# Substitutions in a minibinder against a Butyrivibrio protein

The target is a cyclic nucleotide-binding domain-containing protein from Butyrivibrio, possibly just one domain of it.

Target sequence: MTDKHTVITNLKGYEDGQVVFNEGDDSCCMYDVQKGKVGIFLNYGTDKQKKIAEIGAGRVFGEMGMVEGLPRSATAVSLSEFTVLAVITWETLSLYFKAKPSRVVQIMQHTSDRLRVTTKANSGLRASVEQTIEKIENGCSREDASKLLRKALENVEQAFAENK

Starting binder: MSEFEKMLREIYKKKTVTKDDKKELFKLNRKEAKSEEEKQQKIAIIYLLDILINDDDDDDDDDDVEDAYFELLDKIFQ

Predicted starting complex, target first:
């Protein structure tokens, strides 16, 4: 598939550190990065803030909340001196995909990768919980059980951190 | 006509944009913009102007970039 035209209408520019959208905002559009990069954060502005992805030029973000009709699951922040984003709404989506069919594949691949990571993390967490329950039933110490559960949580968090 | 618009149009006519020109345009935007939407649009039009002048891809996309530039120009300054 070969992209034929740049979709460069409905552009917005951001300076370093400016918020594009906050976790919990309504999801009415997705974005295609024309220049610069955007960081995706959980708990932005708190002591538990965590950057979970960086999205650079040629890539899209914000598609999941738009497609699902759910609030933004994370905060998006400009990480470049100047970041330029194309804003794609439901009204312009068909024309956008006609112009940039490679973006359809990109979104599908990203979704598949996230599903794979989530599935593995869930299976691993379930196994760890089952193992911990068995050990408690066989008389293991509270310290040992706590260590197992903390390790299981660390593994889940690491799996999501490695899947950008 | 704002200082941002005057400078933007002069750069377009001269077909030359330097890094210092872009810095001045960003400074004028911060000073003059009356809303976040206007500020965001003006950052975007500086980007389009830079592509139009400095990015010599010289294929079908040049007309699309110029169309986008004038569409955004009209949107900001109408």
């Amino acid at each position: 598939m070969t992209d034929k035209h740049t979709v460069i209408t409905n552009l917005k520019g951001y300076e370093d550190g400016q918020v594009v959208f906050n976790e919990g905002d309504d999801s009415c559009c997705m974005y295609d990065v024309q220049k610069g990069k955007v960081g995706i954060f959980l708990n932005y502005g708190t002591d538990k803030q965590k950057k979970i992805a960086e999205i650079g030029a040629g890539r899209v973000f914000g598609e999941m909340g738009m497609v699902e009709g759910l609030p933004r699951s994370a905060t998006a922040v400009s990480l470049s001196e100047f970041t330029v984003l194309a804003v794609i709404t439901w009204e312009t989506l068909s024309l956008y995909f006609k112009a940039k069919p490679s973006r359809v594949v990109q979104i599908m691949q990203h979704t598949s990768d996230r599903l794979r990571v989530t599935t593995k993390a869930n299976s691993g967490l379930r196994a760890s919980v089952e193992q911990t329950i068995e050990k408690i039933e066989n008389g293991c110490s509270r310290e040992d059980a706590s260590k197992l559960l903390r390790k299981a949580l660390e593994n889940v968090e690491q799996a999501f951190a490695e899947n950008k | 006509m704002s200082e941002f618009e005057k400078m933007l149009r002069e750069i377009y006519k001269k077909k030359t944009v330097t890094k210092d020109d872009k810095k001045e345009l960003f400074k004028l935007n911060r000073k003059e913009a009356k809303s976040e939407e206007e500020k965001q649009q003006k950052i975007a039009i500086i980007y389009l102007l830079d592509i139009l002048i400095n990015d010599d891809d010289d294929d079908d996309d040049d007309d699309d970039v110029e169309d986008a530039y004038f569409e955004l120009l009209d949107k900001i300054f109408q």

Nothing here has been measured: all structures and effects on binding are computed predictions.

## Helix 3 and its neighbours

Q: In trial 1, how does K39V+Y47E compare in affinity with the reference, the best design so far?

A: It is predicted to fall short. On the binder's helix 3, Lys39 only grazes the target and Val39 makes no lasting contact. Tyr47 lies against target Gln34, Lys35 and Val84, whereas Glu47 gives up Gln34, reaches Phe82 and forms a salt bridge with Lys35. The binder shifts, losing contacts with target Gly13 and Tyr14. Charge pairing may be a poor trade for an aromatic ring here.

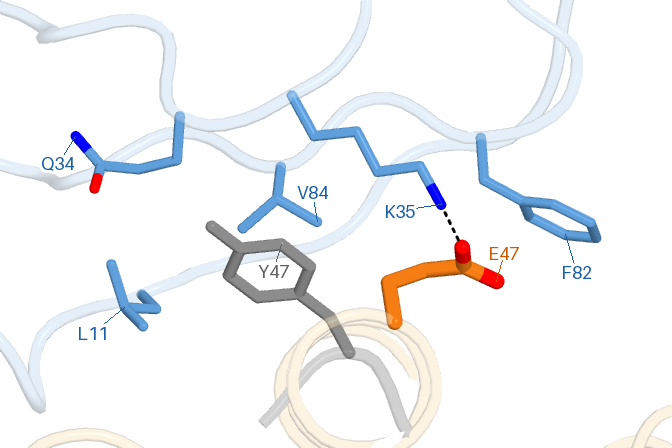
Y47E near target Gln34, Lys35, Phe82 and Val84, with the old side chain gray, the new one orange and target residues blue. Only one of the repeated predictions is pictured each time, with dashes for its possible hydrogen bonds; the description keeps to bonds found in a majority of the models.

Q: Does Q40H+A44E help or hurt in trial 2?

A: It hurts badly in the prediction, and the binder cannot be placed reliably. In the reference, helix 3's Gln40 rests on target Lys12, Gly13 and Tyr14, with a backbone-to-backbone hydrogen bond to Gly13, while Ala44 sits against Leu11 and Lys12. A rigid histidine ring or a larger, charged glutamate could disrupt this close fit.

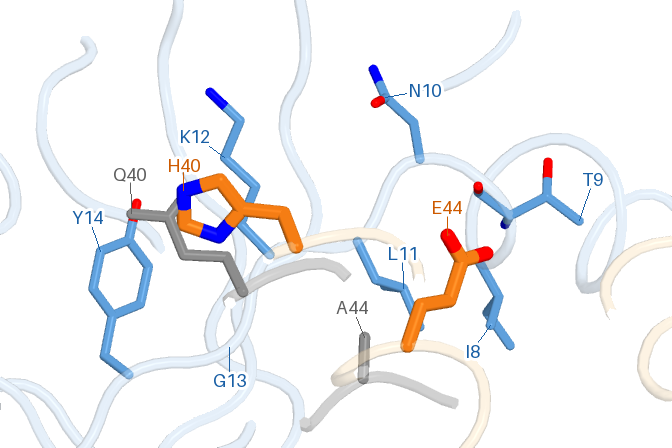
Q40H+A44E beside target Leu11, Lys12, Gly13 and Tyr14.

Q: Would V65Y+E71L, in trial 3, make the binder better?

A: Probably not; predicted binding looks unchanged. On helix 4, Val65 and Glu71 only brush target Ile8 and Thr9, respectively. Tyr65 settles against Ile8, and Leu71 against His5 and Thr9. The extra packing brings no evident benefit, so this patch may be peripheral. The starting design remains the reference.

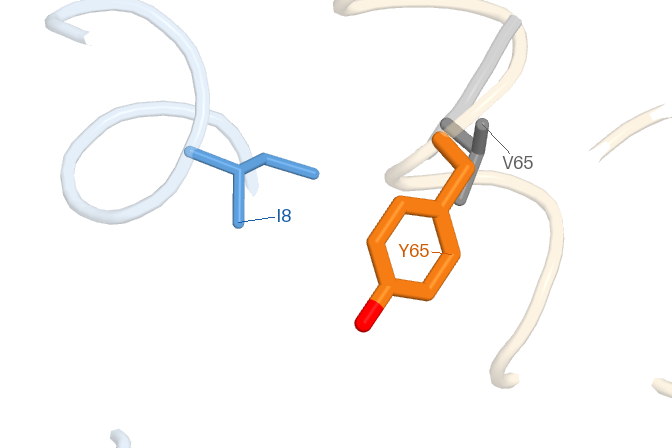
V65Y beside target Ile8.

Q: Is F26M, in trial 4, an upgrade?

A: Yes, a predicted upgrade, and it becomes the reference. Phe26 on helix 2 contacts target Phe82, while Met26 reaches both Phe82 and Glu15. The binder's Ile46 and Tyr47 also come to rest on Phe82, and its Arg30 adds packing to its salt bridge with target Glu15. Flexible methionine may let its neighbours gather around the target's ring more easily.

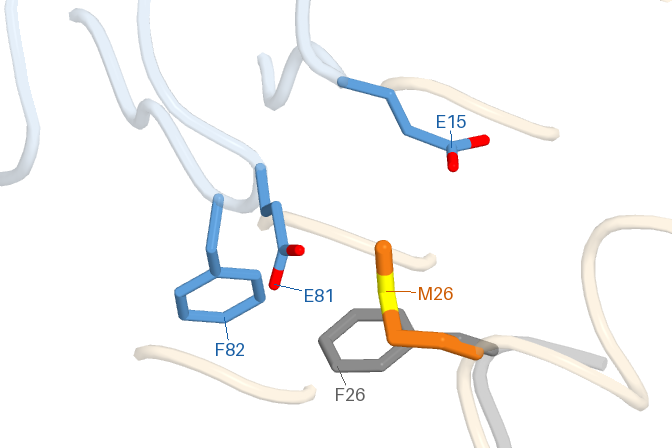
F26M near target Glu15, Glu81 and Phe82.

Q: After I46V+Y47F in trial 5, how well does this binder bind?

A: Probably less well than before, by the prediction. Val46 still touches target Phe82, and Phe47 keeps all of Tyr47's partners: target Leu11, Gln34, Lys35, Phe82 and Val84. The contacts do not explain the decline, and the loss of either a methyl group or a hydroxyl could be responsible.

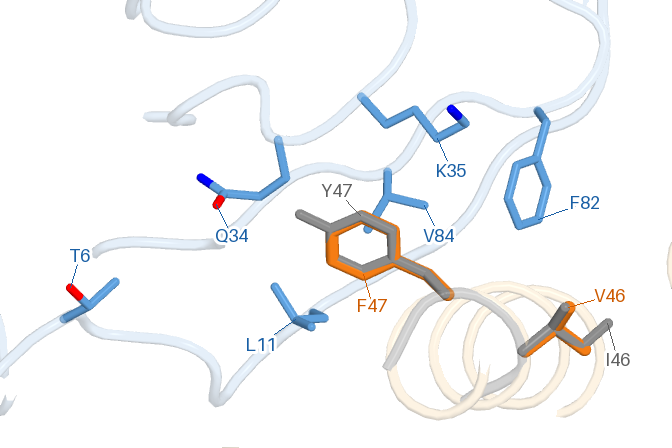
I46V+Y47F near target Leu11, Gln34, Lys35, Phe82 and Val84.

## Around target Lys12 and Gly13

Q: How does Q41D+D50E, in trial 6, compare with the reference in affinity?

A: It is predicted to outperform the reference, and is carried forward alongside F26M. Neither original helix 3 residue holds a steady contact. Asp41 now forms a salt bridge with target Lys12, as does the binder's Glu37, while Glu50 grazes target Phe82. Binder Lys22 also meets Phe82, though close to the like-charged target Lys35. Two carboxylates around Lys12 plausibly explain the gain, but neither substitution is tried alone.

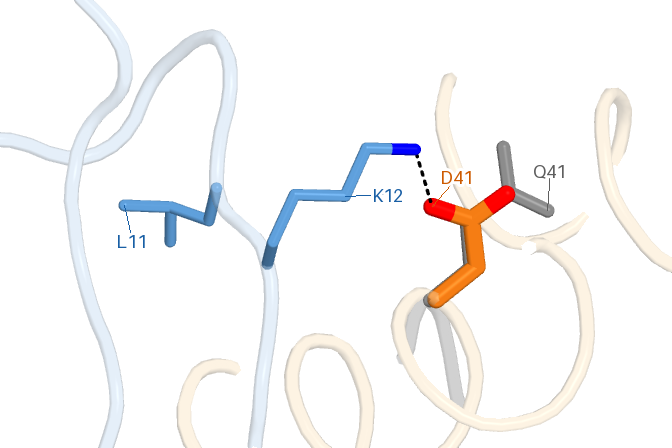
Q41D beside target Leu11 and Lys12.

Q: In trial 7, does Q40F+I43M help or hurt?

A: It is expected to hurt greatly, with no dependable binding arrangement emerging. In the reference, Gln40 hydrogen-bonds through its backbone to target Gly13, and Ile43 covers Gly13, Tyr14 and Phe82. Glycine has no side chain and allows a close approach, which a bulky phenylalanine or a differently shaped methionine might spoil.

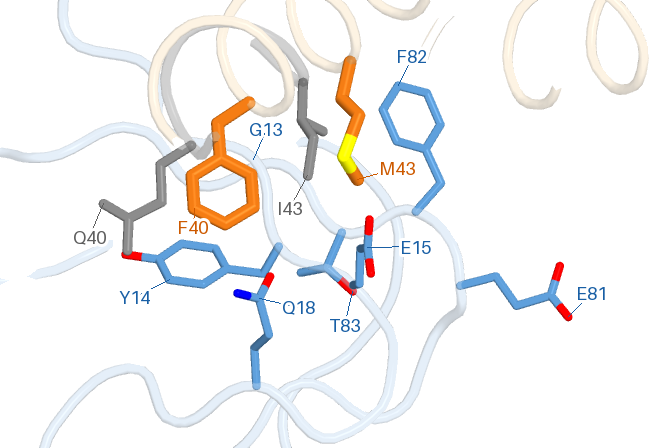
Q40F+I43M near target Gly13, Tyr14, Glu15 and Phe82.

Q: Would M26F+A44I improve the binder in trial 8?

A: Probably not; predicted binding looks far worse. Phe26 keeps Met26's partners, and Ile44 adds target Val84 to Ala44's Leu11 and Lys12. However, the binder's Glu37 loses its salt bridge to Lys12, and Gln40 loses both its Lys12 contact and its hydrogen bond to Gly13. Isoleucine may wedge helix 3 away, although undoing the favorable F26M probably contributes too.

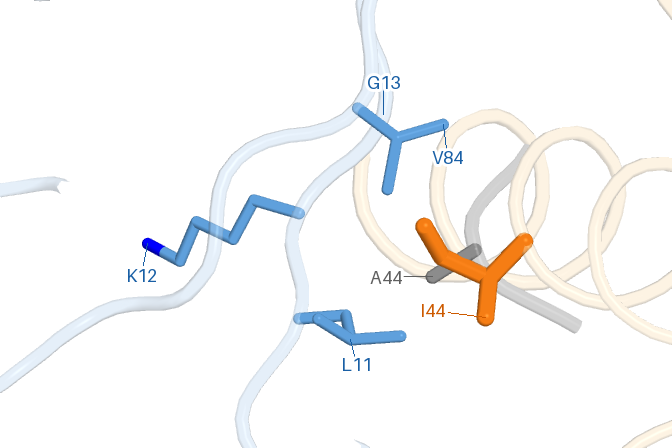
A44I beside target Leu11, Lys12, Gly13 and Val84.

## The edges of the interface

Q: Is trial 9's K19E an upgrade?

A: No, more of a sidegrade in the prediction, and it is not kept. Neither Lys19 nor Glu19, on helix 2, makes lasting contact with the target, which probably explains why reversing the charge matters so little.

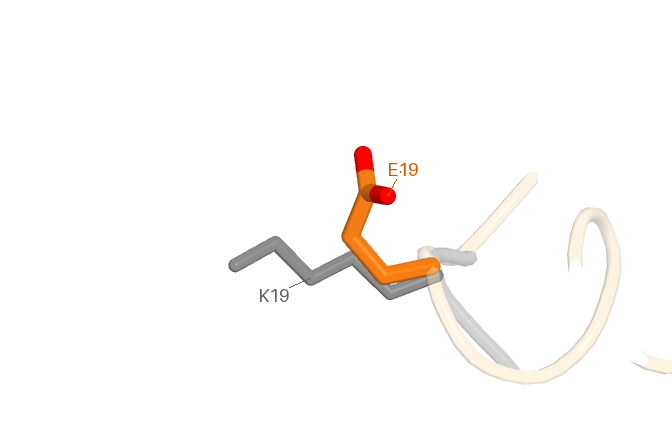
K19E, with no target residue near enough to be drawn.

Q: How well does the binder bind after V65I in trial 10?

A: It is expected to bind about as well as before, and the reference stands. Val65 now rests on target Ile8, whereas Ile65 has no persistent partner. Losing this hydrophobic contact at no apparent cost suggests that it contributes little.

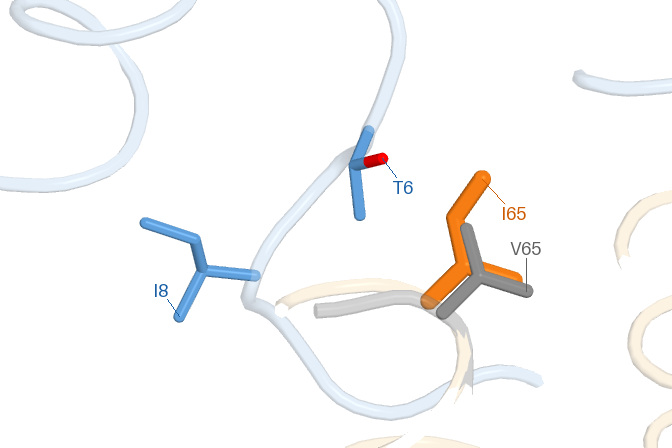
V65I near target Thr6 and Ile8.

Q: How does the E37T+V65F variant of trial 11 compare with the reference?

A: Its predicted affinity falls short. Short, neutral Thr37 only skims target Lys12, where Glu37 makes a salt bridge. Phe65 keeps Val65's contact with target Ile8, and binder Asp64 gains a hydrogen bond to target Thr2. Since position 65 tolerates other changes, the missing salt bridge is the likelier cause.

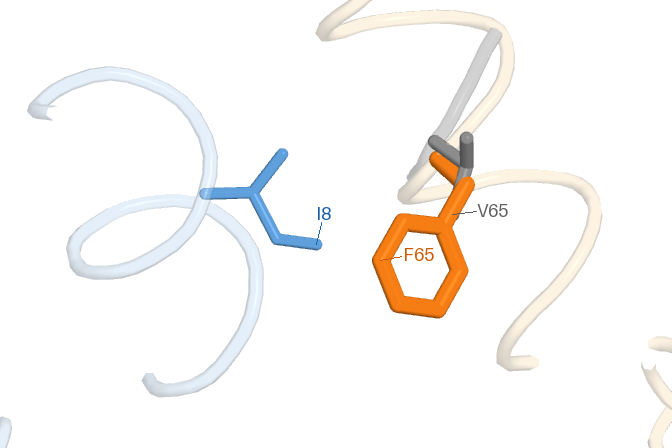
V65F beside target Ile8.

## The hydrophobic face of helix 3

Q: Does I43A+L48F, in trial 12, help or hurt?

A: It is predicted to hurt severely, leaving the binder's placement uncertain. In the reference, Ile43 spans target Gly13, Tyr14 and Phe82, and Leu48 lies on target Ile8 and Leu11. Alanine could leave a gap at one site, and phenylalanine could crowd the other.

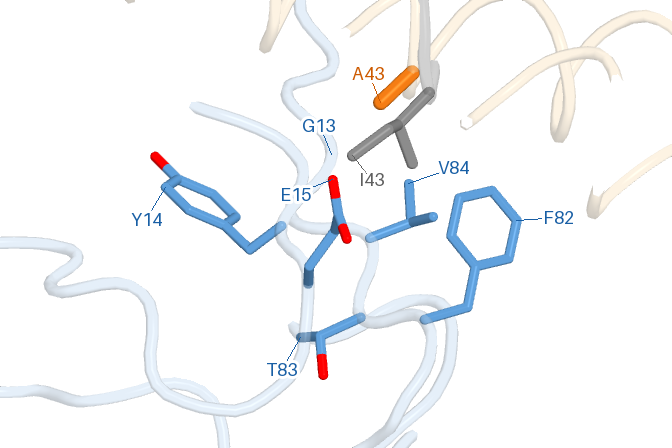
I43A near target Gly13, Tyr14 and Phe82.

Q: Would trial 13's I43A+I46L make the binder better?

A: Probably not; it looks much worse in the model. Ala43 retains target Gly13 but lets go of Tyr14 and Phe82, and Leu46 loses Ile46's hold on Phe82. The binder's Lys22 also leaves Phe82, and its Gln40 no longer packs against Gly13. The hydrophobic cluster seems to loosen. Both I43A variants fare badly, though each carries a second substitution.

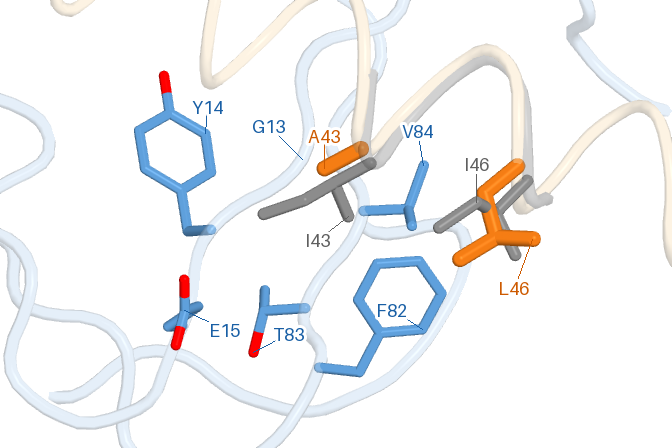
I43A+I46L near target Gly13, Tyr14, Phe82 and Val84.

## Along helices 3 and 4

Q: Is D64E an upgrade in trial 14?

A: No, a predicted sidegrade, so the reference stays. Asp64 and Glu64 on helix 4 both make only glancing contact with target Ile8. Lengthening the side chain preserves its charge and finds no new partner.

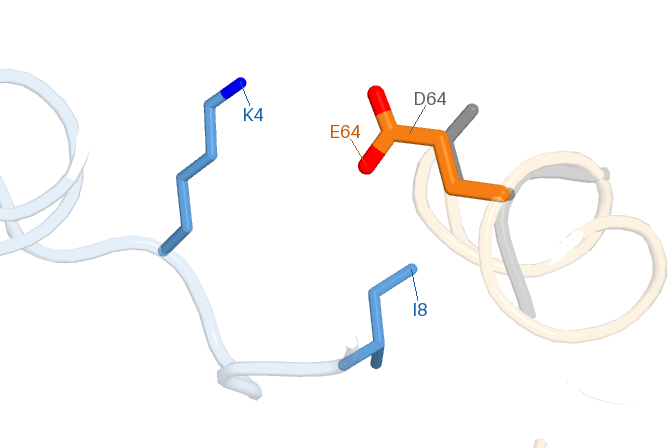
D64E near target Lys4 and Ile8.

Q: After I46F in trial 15, how well does this binder bind?

A: Less well than before, the prediction suggests. Phe46 contacts target Phe82 just as Ile46 does, but binder Met26 loses target Glu15, and binder Val65 loses target Ile8. Pairing aromatic rings can be favorable, yet here the added bulk may disturb the surrounding fit.

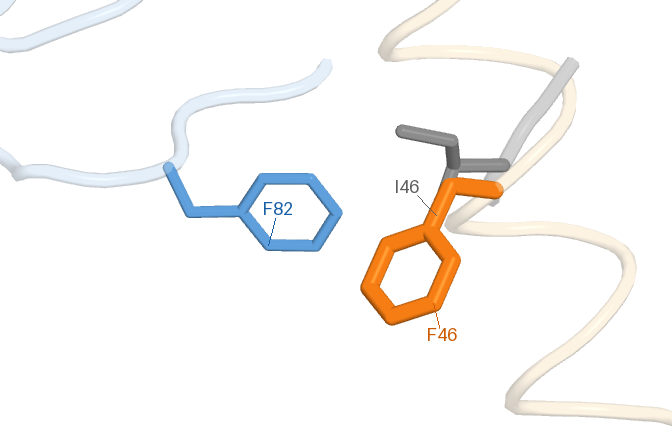
I46F beside target Phe82.

Q: In trial 16, how does E37M+D41L compare with the reference in affinity?

A: It is predicted to fall far short, and no trustworthy complex emerges. Glu37 and Asp41 each form a salt bridge with target Lys12, which methionine and leucine cannot do. Removing both charges plausibly costs helix 3 an anchor, in keeping with trials 6 and 11.

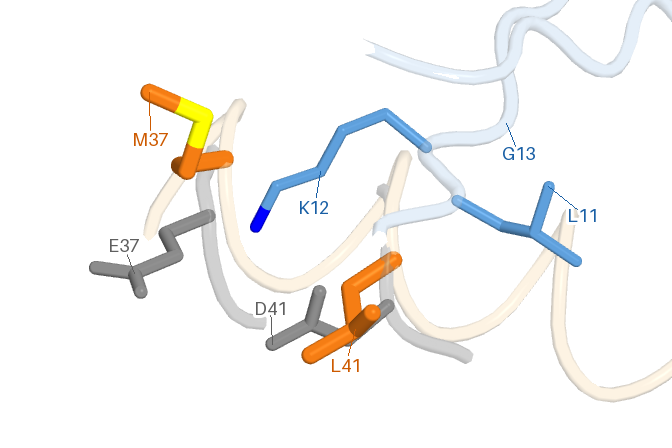
E37M+D41L, overlaid on the reference's pose, near target Leu11, Lys12 and Gly13.

Q: Does E50W help or hurt in trial 17?

A: It hurts greatly in the model, which cannot position the binder with confidence. Glu50 only brushes target Phe82, so lost contact hardly explains this. Tryptophan may be too large for the spot, or the negative charge may matter in a way the contacts do not show.

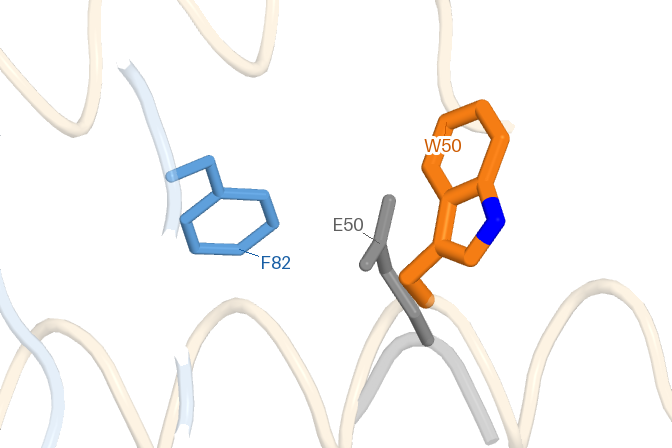
E50W beside target Phe82.

## What this target wants from a binder

The best design is that of trial 6, carrying F26M+Q41D+D50E. It is predicted to bind far better than the starting design, with a confidently modelled interface.

Final binder: MSEFEKMLREIYKKKTVTKDDKKELMKLNRKEAKSEEEKQDKIAIIYLLEILINDDDDDDDDDDVEDAYFELLDKIFQ

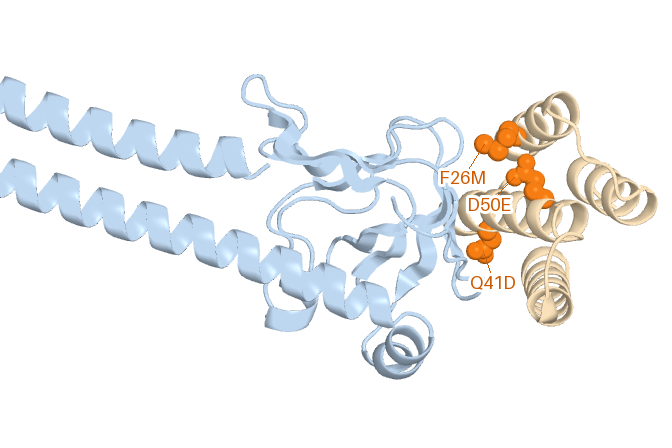
The whole final complex, with the target pale blue, the binder pale orange and the side chains changed by F26M+Q41D+D50E as orange spheres.

The predictions favor a binder whose helix 3 lies closely along the target from Leu11 to Tyr14. Acidic side chains at binder positions 37 and 41 pair with target Lys12, Gln40 makes the backbone hydrogen bond to target Gly13, and a small Ala44 appears to permit that approach. Leu48 covers target Ile8 and Leu11.

Around target Phe82, they favor medium-sized hydrophobic side chains: the binder's Met26, Ile43 and Ile46. Its Tyr47 extends this patch toward target Gln34, Lys35 and Val84, and its Arg30 pairs with target Glu15. Several of these preferences rest on paired substitutions, so individual contributions remain uncertain, and Arg30 is never varied.

The predictions argue against large aromatics at binder positions 26, 46 and 50 and, more tentatively, against bulk at 40 and 44, shrinking Ile43, replacing Tyr47 or removing the charges facing target Lys12. Binder positions 19, 64, 65 and 71 appear tolerant, with little to gain from the substitutions tried.